The target is a DUF3244 domain-containing protein from Alistipes.

Target sequence: MGQYKYGRRNQKLMTNLIFFGIPASWSLYLAVDYFQGDSSRGFFGLLPPEIRLYAFMSSLAIGIGVAYVGFRSMVKGSQIDGEIRLEAGRLRMDVRYGNRVEPVELEIRELTFVENDDERMRIASPGGEYIFNSSGFVSGDEYQKFRMEMTCEKYKK

Starting minibinder sequence: SKEEAEKIIEEAENMVKEVEKIADKETIKKAKLVLFMVKYYVRNPSEETYELVKYLSENALDNLLEEGKEEVVKIIKDFLKKNGIID

Modelled complex:
């Protein structure tokens, strides 16, 4: 019986603020500048008149797209936070779906191993995909032990 | 020994590189699985781990042979025999 503590330290929050929050805010600022200001004086004043509408539409789409990716990344965060148990060929864990945490039990032999490498294990079941990052374990050794147990249970007779 | 373990791991990585030159994506995944199991065994030696790695490696070779991947089977088998993992 293997037990593994798994949890996300939310270092992704800082990454999301830098890589998605700031660019999204900049794109929104440009859109507001287009509608409220004299477009010939702001950022859009630097562009030929013929392309200003396309430039505006592109910046709006980019801003919305970046905001969506950042928001989805924050919501999608760590689905698994807590103890992972491997018993009798079954994987048991608590999985976060939005605001609720539900216990999940999966038959390891029936899983599809989409990724199985030193950095992460991605598994697929009829109920969805689950990702186990090496950094989410107490140590890299714990991840490799978990990885070996999962692999053995998947392929043993 | 720690030096022998790293040598075996290096040889396993070279085996995977040889498979990568000639094989499709799914076959490369099987070779990488053999690499992982060998790395785990040499870093955590036990009779139980050895028997499991041997069994899973032989199973993978049999499946590859049934798929007609004889050249890949030779590469992986030669590595495994050289390092005493299979007969």
């Amino acid at each position: 019986m293997g037990q593994y503590k798994y949890g996300r330290r939310n270092q992704k929050l800082m990454t999301n603020l830098i890589f998605f929050g700031i660019p999204a805010s900049w794109s929104l600022y440009l859109a507001v500048d287009y509608f409220q200001g004299d477009s010939s004086r702001g950022f859009f004043g630097l562009l030929p008149p013929e392309i200003r509408l396309y430039a505006f539409m592109s910046s709006l789409a980019i801003g919305i797209g970046v905001a969506y990716v950042g928001f989805r990344s924050m919501v999608k965060g760590s689905q698994i936070d807590g103890e992972i148990r491997l018993e009798a060929g079954r994987l048991r864990m608590d999985v976060r779906y939005g605001n609720r945490v539900e216990p999940v039990e999966l038959e390891i032999r029936e899983l599809t191993f989409v990724e199985n490498d030193d950095e992460r294990m991605r598994i697929a079941s009829p109920g969805g995909e689950y990702i186990f990052n090496s950094s989410g374990f107490v140590s890299g050794d714990e991840y490799q032990k978990f990885r070996m147990e999962m692999t053995c249970e998947k392929y043993k007779k | 020994s720690k030096e022998e373990a790293e040598k075996i791991i290096e040889e396993a990585e070279n085996m995977v590189k040889e498979v990568e030159k000639i094989a499709d994506k799914e076959t490369i995944k099987k070779a990488k699985l053999v690499l992982f199991m060998v790395k785990y065994y040499v870093r955590n030696p036990s009779e139980e781990t050895y028997e499991l790695v041997k069994y899973l490696s032989e199973n993978a070779l049999d499946n590859l042979l049934e798929e007609g991947k004889e050249e890949v089977v030779k590469i992986i088998k030669d590595f495994l025999k050289k390092n005493g993992i299979i007969d």

All structures and binding outcomes described here are computed predictions, with no experimental measurement behind them.

## Round 1: L56E

The first swap, L56E, places an acidic side chain on the binder's third helix, where leucine rests against target Y155. If tested, it should come out far behind the starting sequence, which remains the working design. The variant cannot be placed reliably on the target, so its contacts are unknown. A charged carboxylate is probably a poor substitute for a nonpolar group beside the tyrosine ring.

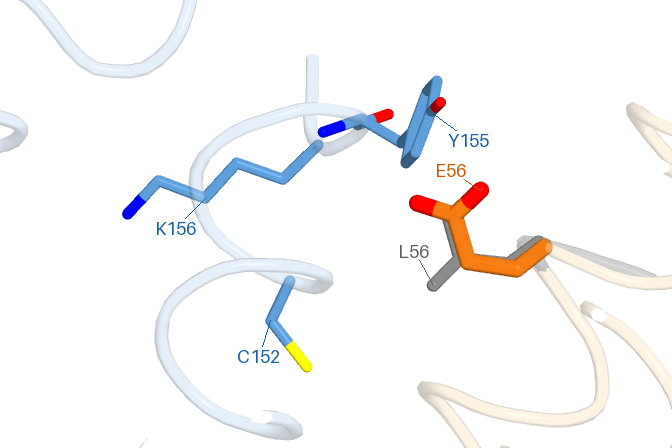
L56E is laid onto the earlier design's pose near target C152, Y155 and K156, with the old side chain in gray, the new one in orange and target residues in blue. Each close-up shows one of several predicted models, with close polar atoms joined by dashes; some don't hold up in repeat predictions, and the text doesn't count them.

## Round 2: L52K

On the same helix, L52K replaces a leucine that touches target C152. The predicted outcome for engagement of the target is a large improvement, and the swap enters the working design. The lysine still touches C152, while binder Y40 gains contact with target Q144 and K145. Lysine may suit this site because its hydrocarbon stem preserves packing while its charged tip tolerates polar surroundings.

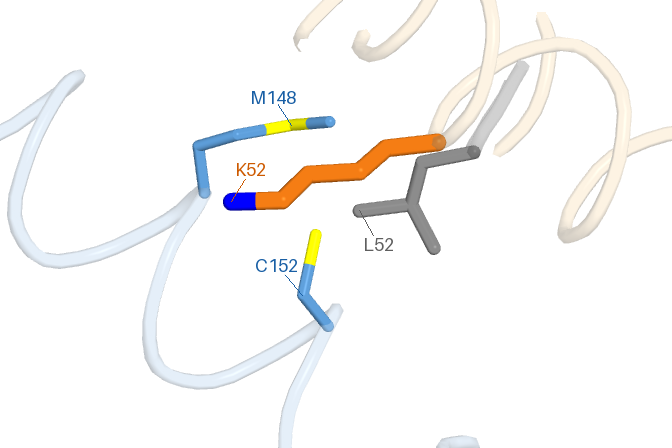
L52K is shown with target M148 and C152.

## Round 3: Y40I

Y40I alters the binder's second helix, where the tyrosine lies against target Q144, K145 and M148. Carrying this swap, the binder is predicted to be severely impaired in binding relative to the working design, so Y40 stays. No dependable bound arrangement emerges. Isoleucine is shorter and branches close to the backbone, so it probably cannot cover the stretch of target helix that the tyrosine spans.

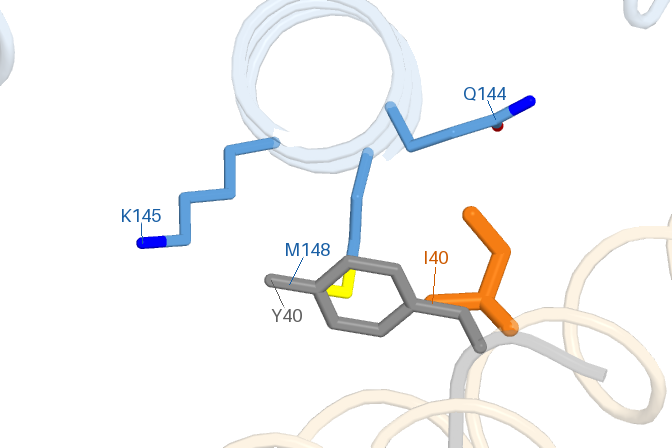
Y40I is shown with target Q144, K145 and M148.

## Round 4: L33N

L33N puts a small amide in place of a second-helix leucine that currently meets target T151. In a binding test, the variant would be expected to fall behind the working design, and it is set aside. The asparagine forms a hydrogen bond to target Y155 but gives up the packing against T151. The new bond presumably fails to repay the lost nonpolar contact and the cost of stripping water from the amide.

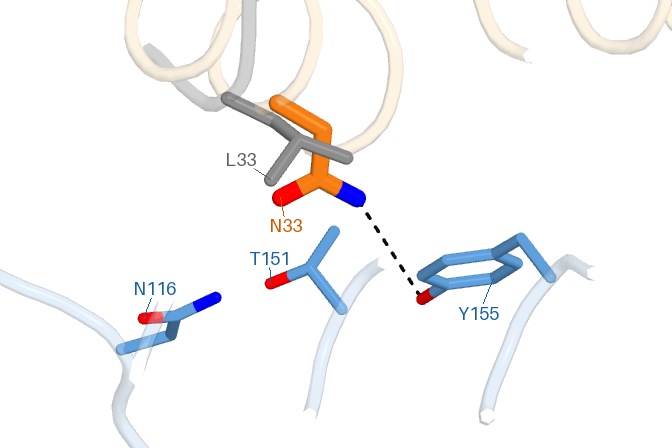
L33N is shown with target N116, T151 and Y155.

## Round 5: F36K

F36K exchanges a second-helix phenylalanine, seated against target R147 and M148, for lysine. The computed result is a large loss of target engagement, and the working design keeps F36. The variant's position on the target is too uncertain to assign contacts. A likely explanation is that the swap removes a broad packing surface while bringing a positive charge close to that of R147.

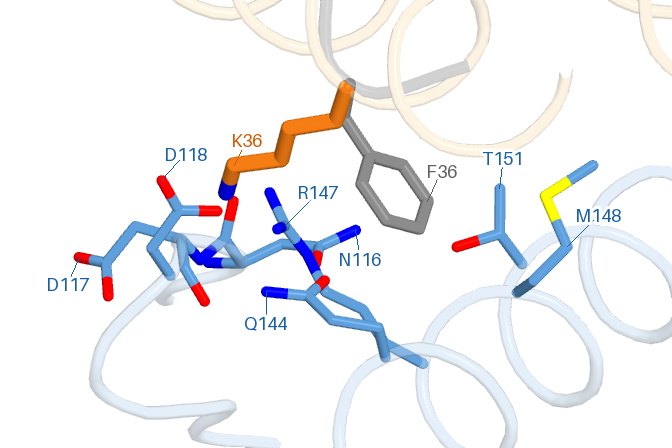
F36K is laid onto the earlier design's pose among target residues including D118, R147 and M148.

## Round 6: Y40Q

Y40Q substitutes a flexible, polar glutamine for the binder tyrosine that spans target Q144, K145 and M148. With this swap, the binder is predicted to bind far more weakly than the working design, which stays as it is. As with isoleucine, the complex has no trustworthy modelled geometry. Since both a nonpolar and a polar replacement fare badly, the size and flat shape of the ring seem to matter more than polarity alone.

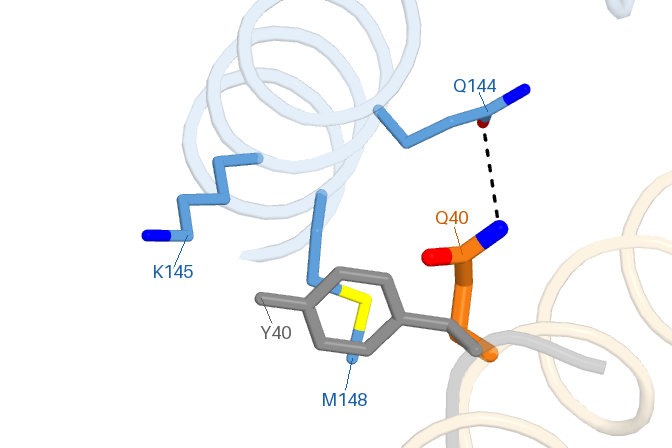
Y40Q is shown with target Q144, K145 and M148.

## Round 7: K52Y

K52Y introduces an aromatic ring on the third helix, where the binder's lysine contacts target C152. If tested, it should trail the working design, so K52 is retained. Tyrosine also touches C152, and the contacts alone do not explain the difference. Tyrosine and the original leucine both lack a positive charge, which suggests that lysine's amino group contributes something beyond packing.

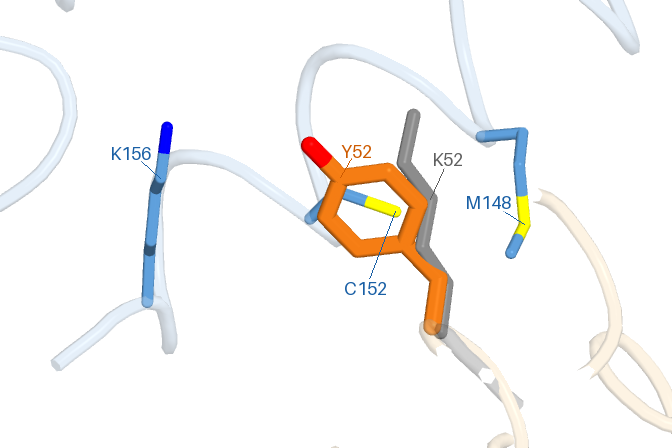
K52Y is shown with target M148, C152 and K156.

## Round 8: L56F

L56F enlarges the third-helix leucine that now sits against target C152 and Y155. The modelled effect on target engagement is an improvement, and F56 joins K52 in the working design. The phenylalanine contacts target T151 and Y155. Nearby, binder M37 gains contact with target T151 and C152, and binder K52 shifts from target C152 to M148. Together with the glutamate result, this suggests that position 56 favors a large nonpolar group, with an aromatic ring well suited to lie beside Y155.

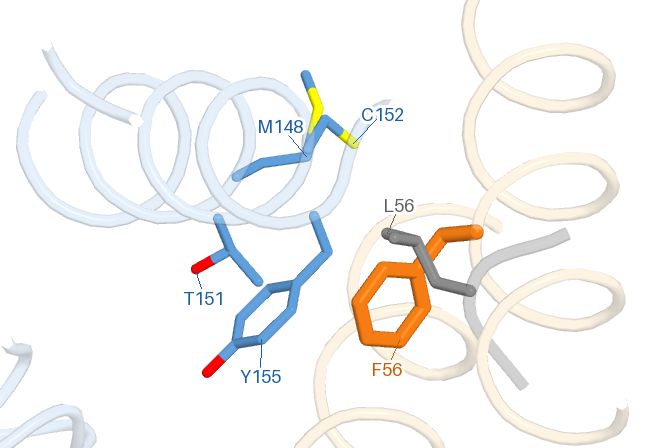
L56F is shown with target M148, T151, C152 and Y155.

## Round 9: L33M

L33M puts an unbranched nonpolar chain in place of the binder leucine, which at this stage touches target T151 and Y155. Carrying methionine, the binder is expected to be greatly impaired in binding compared with the working design, and the swap is dropped. The new side chain keeps Y155 but loses T151. Asparagine also loses T151, so leucine's branched shape may provide a fit that hydrophobicity alone cannot.

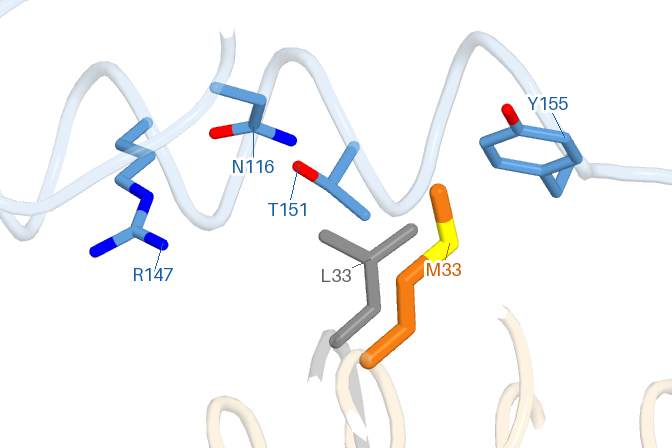
L33M is shown with target N116, R147, T151 and Y155.

## Round 10: Y40Q alongside F56

Y40Q is now applied to the design containing F56, in which binder Y40 still covers target Q144, K145 and M148. Put to a test, this variant should rank far below the working design, so tyrosine remains. This time contacts can be assigned: glutamine reaches Q144 and M148 but not K145, and binder K52 regains target C152. The narrower coverage supports the inference that this site needs the breadth of a ring.

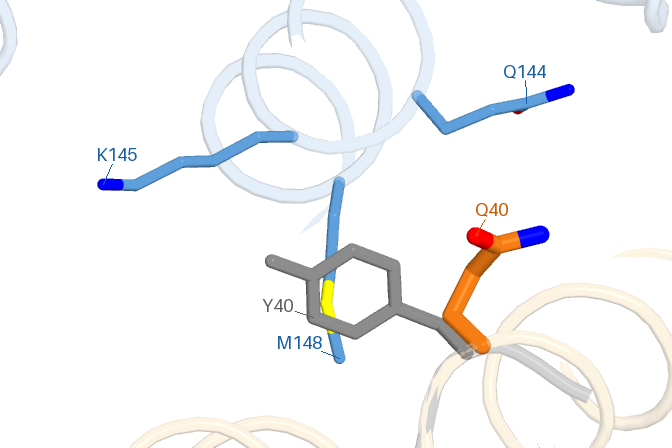
Y40Q is shown beside target Q144, K145 and M148.

## Round 11: E58R

E58R reverses the charge of a third-helix residue that has no persistent contact with the target. The predicted outcome for engagement is essentially no change, and the working design keeps E58. Arginine likewise finds no lasting partner, probably because this position lies outside the binding face.

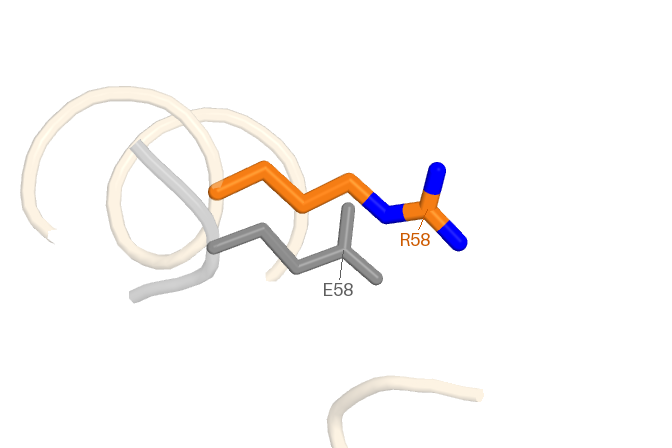
E58R is shown with no target residue close enough to be drawn.

## Round 12: M37V

M37V shortens a methionine on the binder's second helix that touches target M148, T151 and C152. With valine here, predicted binding is about the same as in the working design, and the swap is not adopted. Valine keeps only M148, and binder K52 loses its own contact with that residue. The contacts do not explain this tolerance, although it hints that methionine's extra reach adds little.

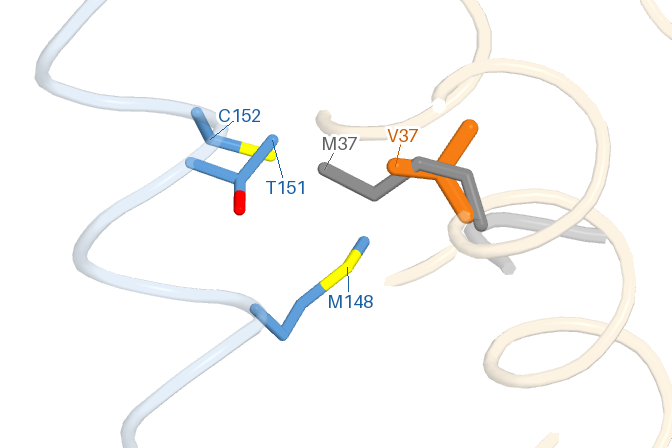
M37V is shown with target M148, T151 and C152.

## Round 13: K52M

K52M replaces the binder lysine, now resting against target M148, with an uncharged chain of similar shape. If tested, it should come out far behind the working design, which retains K52. Methionine touches both M148 and C152 on the target, so a shortage of packing is an unlikely cause. Leucine, tyrosine and methionine all fare worse than lysine, pointing to the charged tip as the probable advantage.

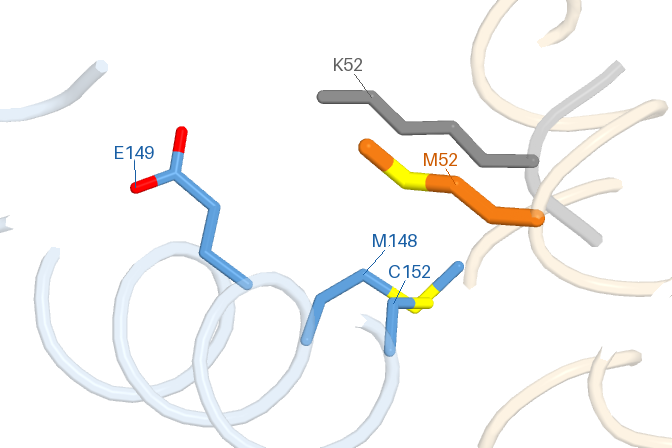
K52M is shown with target M148, E149 and C152.

## Round 14: A60M

A60M lengthens a third-helix alanine that makes no sustained contact with the target. The computed outcome for engagement is an improvement, and M60 is carried into the working design. The methionine reaches target Y155, as does binder N63, while binder F56 adds a contact with target C152. The longer chain plausibly fills space beside the tyrosine ring that alanine leaves open.

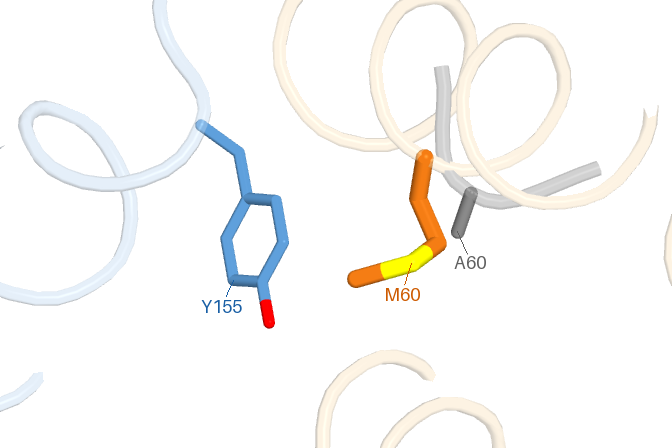
A60M is shown with target Y155.

## Round 15: K69N

K69N changes a lysine in a binder loop that has no stable partner on the target. Carrying asparagine, the binder is predicted to be essentially unchanged in binding, and the working design keeps K69. The new residue also makes no lasting contact, consistent with a position away from the interface.

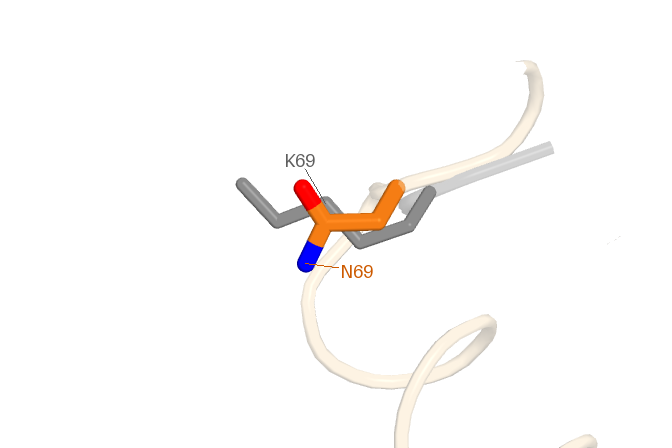
K69N is shown with no target residue near enough to be drawn.

## The resulting design

The best design overall carries L52K, L56F and A60M. It is predicted to bind far better than the starting sequence, and its interface is modelled with confidence.

Final sequence: SKEEAEKIIEEAENMVKEVEKIADKETIKKAKLVLFMVKYYVRNPSEETYEKVKYFSENMLDNLLEEGKEEVVKIIKDFLKKNGIID

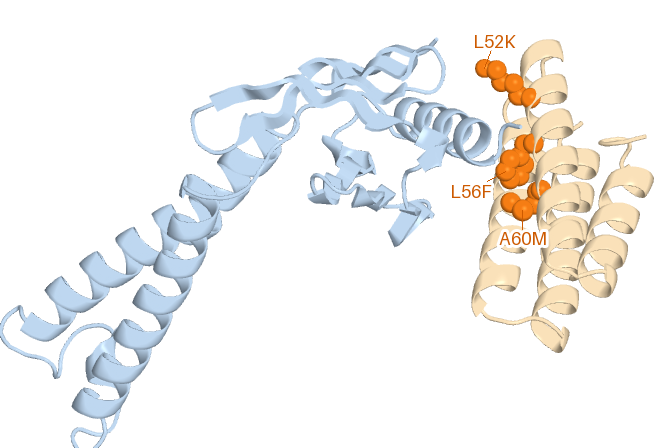
The whole final complex is shown with the target in pale blue, the binder in pale orange and the side chains changed by L52K, L56F and A60M as orange spheres.

The predictions favor a binder whose second and third helices present a largely nonpolar, aromatic face to the target's helical stretch from Q144 to Y155. On the second helix, this means a branched leucine at 33 against target T151 and Y155, a phenylalanine at 36 against target R147 and M148, and a tyrosine at 40 across target Q144, K145 and M148. Binder position 37 accepts either methionine or valine.

On the third helix, the predictions favor lysine at 52, which in the final model forms a salt bridge with target E149, a plausible reason for its advantage over uncharged residues. They also favor an aromatic ring at 56 and a long nonpolar chain at 60, both against target Y155. Toward the target's end, binder Y55 touches target K156, binder N59 hydrogen-bonds to the backbone of target Y155, and binder D62 forms a salt bridge with target K157, although no swap probes these contacts.

The changes to avoid, according to the predictions, are lysine at binder position 36, glutamate at 56, loss of the ring at 40, an uncharged residue at 52, and replacements at 33 that give up target T151.